# Binding the strands and loops of an aspartate carbamoyltransferase regulatory chain

The surface in question belongs to the aspartate carbamoyltransferase regulatory chain from Spirochaetales. It offers an exposed strand edge, a largely hydrophobic sheet face and a rim of basic loops. A 63-residue minibinder covers it with a strand, a helix and a loop.

Target sequence: MKEIYKVYRIENGTVIDHLPAGTALKVIEIIGKNSDDFIAIGMNLDSRKIGKKDLIKYENKFLARDETDKLALLAPGASINIVKDGMVVEKRKISIPAILKNIIACKNPNCICNLEKVETEFYLTNEEKKQYRCKYCEREYEISDDFLF

Starting binder: SLVNFEGFSKEEMKEYVYYALPMIIDPEDPIDVERDGDALIVYWKGKRLRLEVEPRYYEVEVL

Co-folded model of the target and the binder:
């Protein structure tokens, strides 16, 4: 008996690779999906780089800047492959942004960001801890998923 | 196969395989690749895989 596998191929869109295992569904929840186009997900795949990985293929979706910033917080070190006409035209390794504008909320209820409709701005203070300082109230936070807008 | 590999260098074929099959083959795994007509033969972890490119999927046969 032949052993044959079929792996979905996207023509135009985005392949997110090297997601830590268990993060793909959270990424889709936060980043979203195209309304009518297929999404392929690989979960718990072998990876020499990180042991186990998840992977997402988005047909007809290219990430906006705010989506790549959110992705960087959820899965720093993930790879983005931009696909056009069935070929990769750009490869990027995602890194934690030094500055986050209107990506995360400030947890200080007395911050001007929460008292007035001022867009949030945060500065990276510790990359390993995903720690950021609020521009306005200067509180520091280790960022978790519940900060994301 | 939708891709004509005839003009690809060995390195271009390897890069294509790593792109096409990230659900199977990690870029950190060493591979070798050779052309078989309009398909690629991939040597990975002691296995031989035959890769064909179709409109909506990559077809991978374990040889």
């Amino acid at each position: 008996m032949k052993e044959i596998y079929k792996v979905y191929r996207i023509e135009n869109g985005t392949v997110i690779d090297h997601l830590p295992a268990g993060t793909a569904l959270k990424v889709i929840e936060i980043i979203g999906k195209n309304s009518d186009d297929f999404i392929a997900i690989g979960m718990n795949l072998d990876s020499r780089k990180i042991g186990k990985k998840d992977l997402i293929k988005y047909e007809n979706k290219f990430l906006a800047r705010d989506e790549t910033d959110k992705l960087a917080l959820l899965a720093p070190g993930a790879s983005i492959n931009i696909v056009k006409d069935g070929m990769v035209v750009e490869k990027r390794k995602i890194s934690i942004p030094a500055i986050l504008k209107n990506i995360i909320a400030c947890k200080n209820p007395n911050c001007i960001c929460n008292l007035e409709k001022v867009e949030t701005e945060f500065y990276l203070t510790n990359e390993e801890k995903k720690q950021y300082r609020c521009k306005y109230c200067e509180r520091e936070y280790e960022i978790s998923d519940d900060f994301l807008f | 196969s939708l891709v004509n590999f005839e003009g690809f260098s060995k390195e271009e074929m390897k890069e294509y395989v790593y792109y096409a099959l990230p659900m199977i083959i990690d870029p950190e795994d060493p591979i070798d690749v050779e052309r078989d007509g309009d398909a690629l033969i991939v040597y990975w972890k002691g296995k031989r895989l035959r890769l064909e490119v179709e409109p909506r999927y990559y077809e991978v046969e374990v040889l």

The binder's fourth strand pairs with target Glu3, Tyr5 and Val7, its helix meets target Val83, Met87 and Val88, and its acidic loop faces target Arg48 and Lys49. All structures here, and all verdicts on binding, come from computation rather than measurement. Each design is made from, and compared with, the best so far, called the working design.

## The acidic loop

Problem: Binder loop residue Pro27 rests against target His18. What does Pro27→Asp do?

Solution: Predicted binding is improved, and this becomes the working design. Asp27 hydrogen-bonds to His18, and binder Asp26 gains contact with target Arg48. A polar partner probably suits the histidine better than a proline ring does.

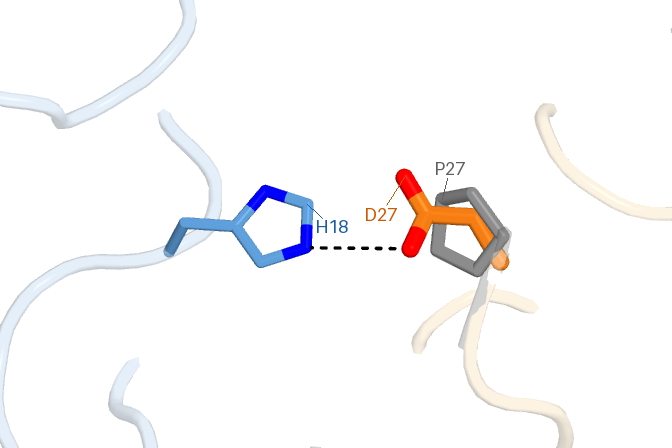
Pro27→Asp beside target His18, with the old side chain gray, the new one orange and target residues blue. Here and below, any dashes link polar atoms that lie close in one sampled model; the text counts only contacts that most of the models share.

Problem: Neighboring binder Asp26 touches target Ser47 and Arg48, hydrogen-bonding to the serine and to the arginine's backbone. How does Asp26→Asn fare?

Solution: Predicted binding is greatly reduced, so Asp26 stays. The binder can no longer be placed reliably. Since the two side chains are similar in size, the negative charge, or its pair of acceptor oxygens, likely matters beside this basic loop.

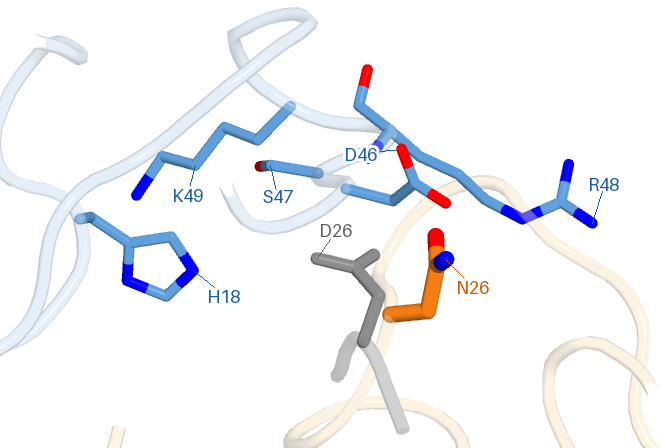
Asp26→Asn laid onto the earlier design's pose, with target His18, Ser47, Arg48 and Lys49.

## The strand edge and adjoining sheet

Problem: Binder helix residue Ala20 grazes target Val7 and Lys57, while Glu61, on the pairing strand, forms a salt bridge with target Lys2 and touches Ile4. What follows from Ala20→Gly + Glu61→Thr?

Solution: Predicted binding is essentially unchanged, and neither substitution is kept. The Gly20 backbone hydrogen-bonds to Lys57, and Thr61 lies against Lys2. The salt bridge appears dispensable, unless the new contacts offset its loss.

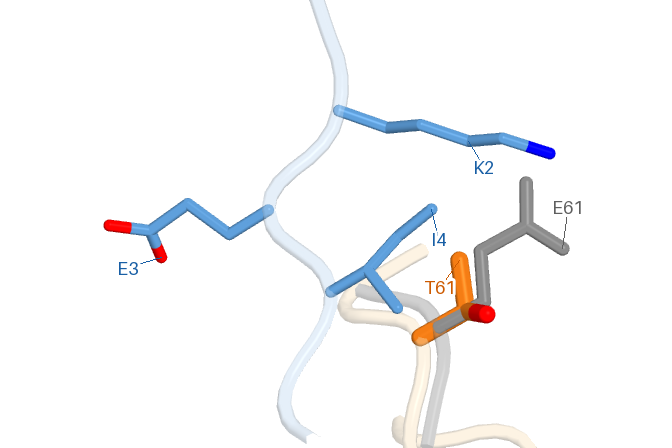
Glu61→Thr with target Lys2, Glu3 and Ile4.

Problem: Around the turn into the binder's fourth strand, Val53 touches target Arg9, the Pro55 backbone hydrogen-bonds to that arginine, and Tyr57 contacts target Lys6. What about Val53→Gln + Pro55→Gln + Tyr57→Ile?

Solution: The combination sharply reduces predicted binding and is dropped. No dependable bound arrangement emerges. Losing the proline may loosen the turn, and the other substitutions may weaken packing, but their effects cannot be separated.

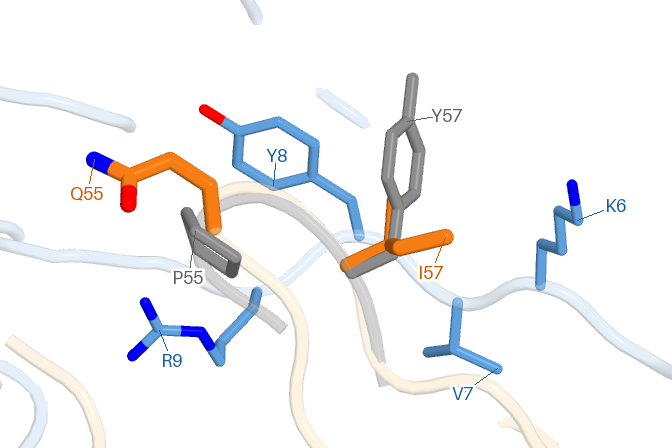
Tyr57→Ile and Pro55→Gln with target Lys6, Val7, Tyr8 and Arg9.

Problem: Binder helix residue Leu21 sits against target Val7, and strand residue Val60 pairs backbone to backbone with target Tyr5. What happens with Leu21→His + Val60→Ala?

Solution: Predicted binding is much reduced, and both are discarded. The complex is too uncertain to read contacts from. A more polar histidine may suit Val7 poorly, and alanine favors strands less than valine does; either could be responsible.

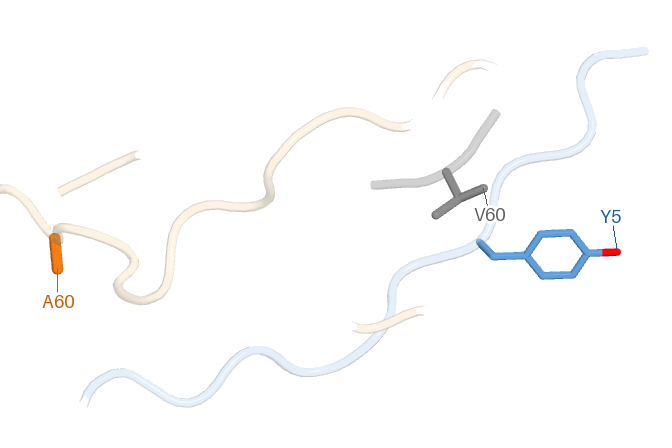
Val60→Ala overlaid on the earlier design's pose, beside target Tyr5.

Problem: In the binder's loop, Met23 contacts target Leu45 and Leu55, and Glu28 lies along target Arg48 and Lys49. Binder strand residue Val62 pairs with target Glu3 and touches Tyr5. How does Met23→Leu + Glu28→Arg + Val62→Ser compare?

Solution: The working design stands, because predicted binding is strongly reduced. No trustworthy placement results. Plausible causes include repulsion between the new arginine and the basic rim, a poorer fit for branched leucine, and lost hydrophobic contact at the strand's end.

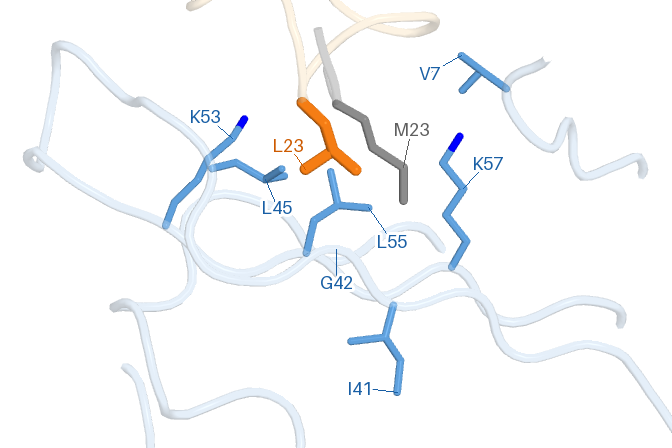
Met23→Leu superimposed on the earlier design's pose, among target Val7, Ile41, Leu45, Leu55 and Lys57.

## The helix, third strand and nearby loops

Problem: Binder helix residue Tyr19 lies on target Val83 and Val88, while Glu54, in the third strand, only brushes target Arg9. What is the effect of Tyr19→Phe + Glu54→Met?

Solution: The pair improves predicted binding and is carried forward. Phe19 keeps both valine contacts, Met54 remains marginal, and binder Tyr58 gains contact with target Val7. Removing a hydroxyl may suit the nonpolar patch, though neither substitution is tested alone.

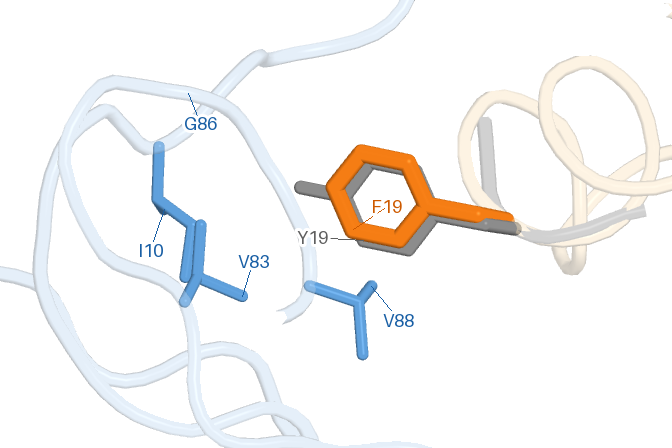
Tyr19→Phe with target Ile10, Val83, Gly86 and Val88.

Problem: Binder Val53, in the third strand, leans on target Arg9. What comes of Val53→Asp?

Solution: Predicted binding is reduced, so valine remains. Asp53 does form a salt bridge with Arg9, and binder Val3 and Phe8 reach target Met87. These gains do not explain the result; perhaps aspartate's desolvation cost and low strand preference outweigh them.

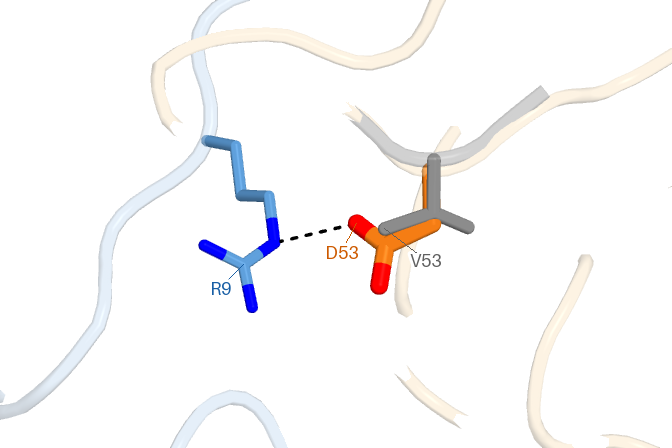
Val53→Asp beside target Arg9.

Problem: Binder loop residue Phe8 skims target Met87, binder Phe19 covers target Val83 and Val88, and binder Asp27 hydrogen-bonds to target His18. Where does Phe8→His + Phe19→Tyr + Asp27→Met lead?

Solution: Predicted binding is greatly reduced, and none is retained. His8 has no lasting target contact, Tyr19 still covers the valines, and Met27 touches His18 without the hydrogen bond. Losing Asp27 plausibly contributes, given its earlier benefit, but the others may too.

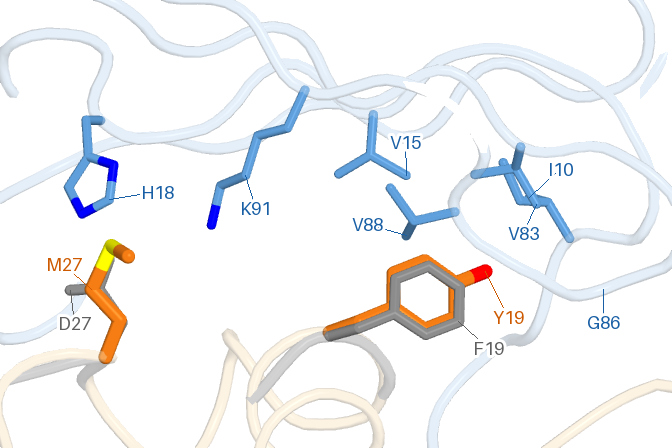
Phe19→Tyr and Asp27→Met with target residues including Val15, His18, Val83 and Val88.

Problem: Binder Pro22, just past the helix, touches target Leu55 and hydrogen-bonds through its backbone to target Lys53. Leu51 and Glu52, in the binder's third strand, make no persistent target contact. What does Pro22→Gly + Leu51→Phe + Glu52→Arg do?

Solution: Predicted binding is improved, and all three join the working design. Gly22 keeps the backbone bond but loses Leu55, while Phe51 and Arg52 stay off the interface. Binder Phe8 and Phe19 gain contact with target Met87 and Val15 respectively, and binder Tyr16 hydrogen-bonds to the backbone of target Gly86. The helix may be seated better, though which substitution allows this is unresolved.

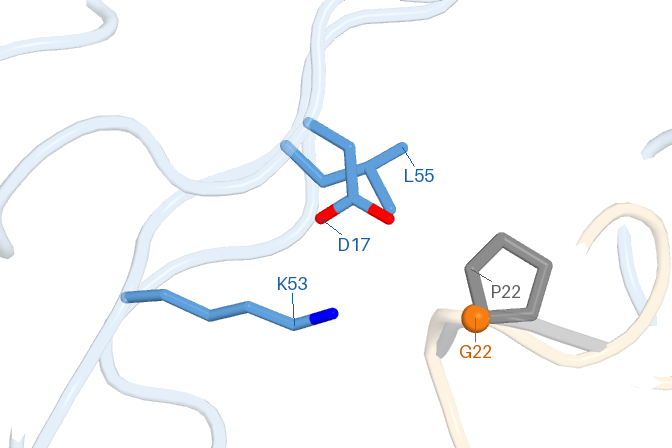
Pro22→Gly with target Asp17, Lys53 and Leu55.

Problem: Binder Ala20, in the helix, makes only glancing contact with target Val7 and Lys57. How does Ala20→Ile fare?

Solution: This substitution severely reduces predicted binding, and alanine stays. No reliable complex is obtained. Since glycine is tolerated in an earlier pair, a bulky, β-branched residue probably crowds this position or destabilizes the helix.

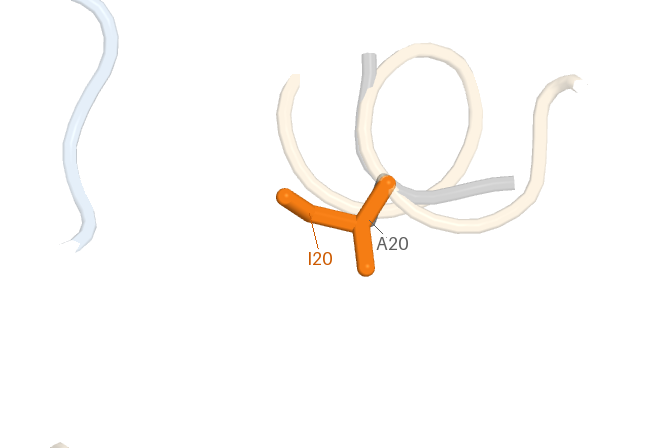
Ala20→Ile, with no target residue near enough to be drawn.

## The pairing strand and its neighbors

Problem: Binder Ala20 still grazes target Val7 and Lys57. On the pairing strand, Glu59 and Glu61 touch target Ile4, and Glu61 forms a salt bridge with target Lys2. What results from Ala20→Val + Glu59→Lys + Glu61→Asp?

Solution: Predicted binding is sharply reduced, and the set is dropped. Val20 remains marginal, while Lys59 and Asp61 merely brush target Tyr5 and Glu3 respectively. Binder Ile24 and Val60 gain contact with Tyr5, but the bond to target Gly86 disappears. Valine may share isoleucine's difficulty at position 20, and the lost glutamate contacts may add to it.

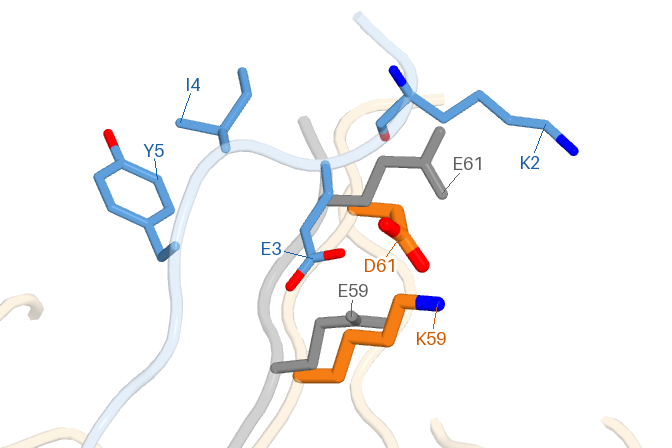
Glu61→Asp and Glu59→Lys with target Lys2, Glu3, Ile4 and Tyr5.

Problem: Binder Gly22 and Val60 make backbone hydrogen bonds to target Lys53 and Tyr5 respectively. What about Gly22→Met + Val60→Tyr?

Solution: Predicted binding stays about the same, so neither is adopted. Both bonds persist, Met22 reaches target Val15, Asp17 and Leu55, and Tyr60 rests on Tyr5. However, binder Tyr16, Leu21 and Met23 lose their respective contacts with target Gly86, Val7 and Lys57, so gains and losses may cancel.

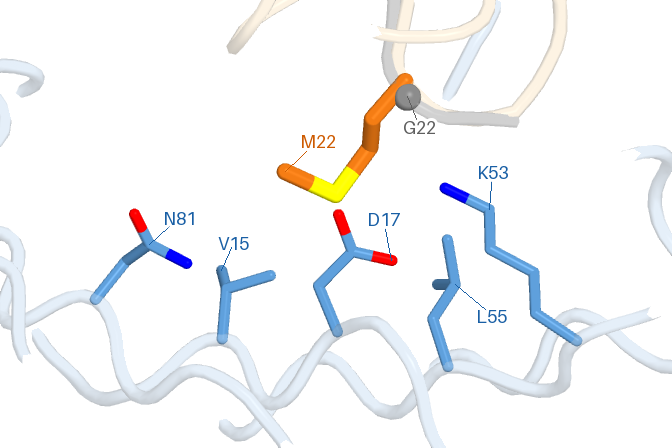
Gly22→Met with target Val15, Asp17, Lys53, Leu55 and Asn81.

Problem: Binder loop residue Ile24 touches target Val7. What does Ile24→Phe change?

Solution: Predicted binding is effectively unchanged, and isoleucine remains. Phe24 contacts target Tyr5 as well as Val7. Binder Asp26 gains polar contacts with target His18, Lys49 and Lys53, but binder Asp27 loses His18 and Met23 loses target Lys57. The loop seems to trade one set of interactions for another.

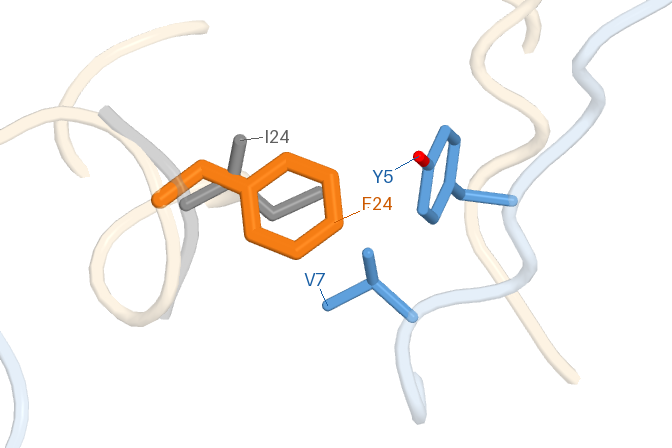
Ile24→Phe with target Tyr5 and Val7.

Problem: Binder helix residue Glu15 now scarcely reaches target Lys91, and binder Val60 pairs with target Tyr5. How does Glu15→Ser + Val60→Ile compare?

Solution: With predicted binding about level, the working design stands. Ser15 has no stable target contact, and Ile60 preserves the backbone pairing. Glu15 appears to contribute little, and isoleucine, like valine, suits a strand.

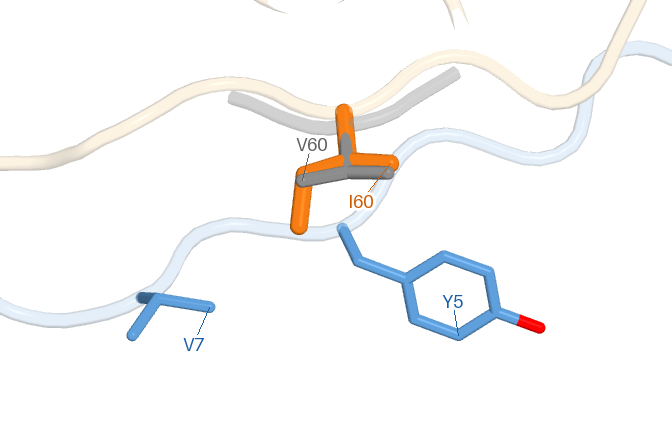
Val60→Ile with target Tyr5 and Val7.

Problem: Binder Glu15 lies at the fringe of target Lys91, while binder strand residue Tyr58 pairs with the backbone of target Val7 and touches both Val7 and Arg9. What follows from Glu15→Leu + Tyr58→Glu?

Solution: Predicted binding is greatly reduced, and both are rejected. The binder's placement becomes uncertain. Because position 15 accepts serine, losing the aromatic ring at 58 is the likelier cause, although leucine is not cleared.

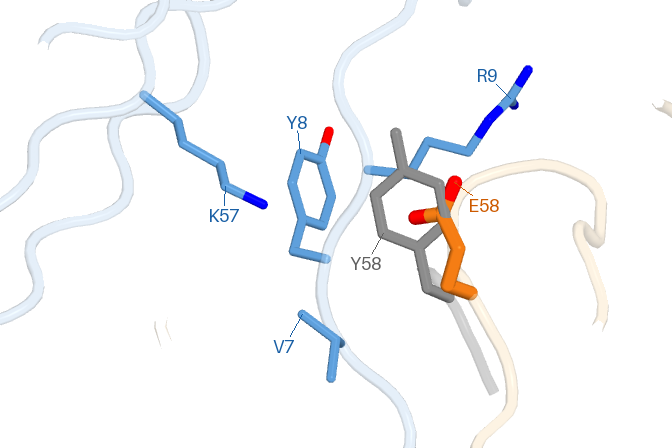
Tyr58→Glu with target Val7, Tyr8, Arg9 and Lys57.

## The whole interface

The best design carries Tyr19→Phe + Pro22→Gly + Pro27→Asp + Leu51→Phe + Glu52→Arg + Glu54→Met. Its predicted binding is greatly improved over the start, and its interface is modelled with confidence.

Final binder: SLVNFEGFSKEEMKEYVYFALGMIIDDEDPIDVERDGDALIVYWKGKRLRFRVMPRYYEVEVL

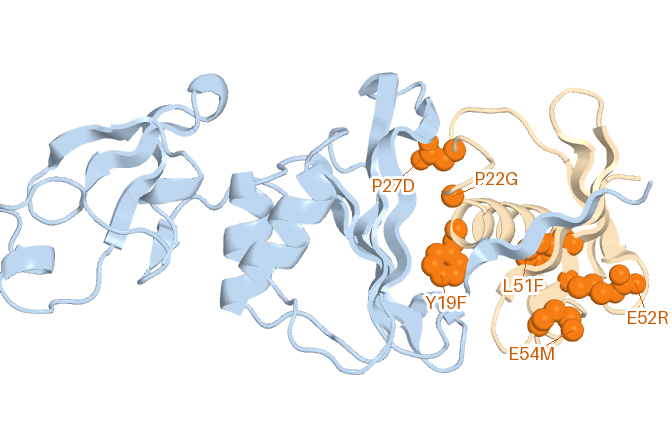
The final complex, with the target pale blue, the binder pale orange and side chains that differ from the start as orange spheres.

Along the target's strand edge, the predictions favor backbone pairing through binder positions 58, 60 and 62, with strand-friendly side chains: tyrosine at 58, valine or a larger hydrophobic residue at 60, and valine at 62. Beside target Arg9, they prefer valine at binder position 53 to aspartate, despite the salt bridge on offer.

On the sheet face, they favor hydrophobic contact from binder Tyr16, Phe19, Leu21, Met23 and Ile24, with a small residue at 20. Extra bulk at 22 or 24 brings no evident gain. At the basic rim, they favor an acidic loop from 26 to 29, especially aspartates at 26 and 27.

The clearest things to avoid are neutralizing Asp26 and placing a bulky branched residue at 20. Reversing the charge at 28 or removing the rings at 57 and 58 also looks risky, though that evidence comes only from combined substitutions.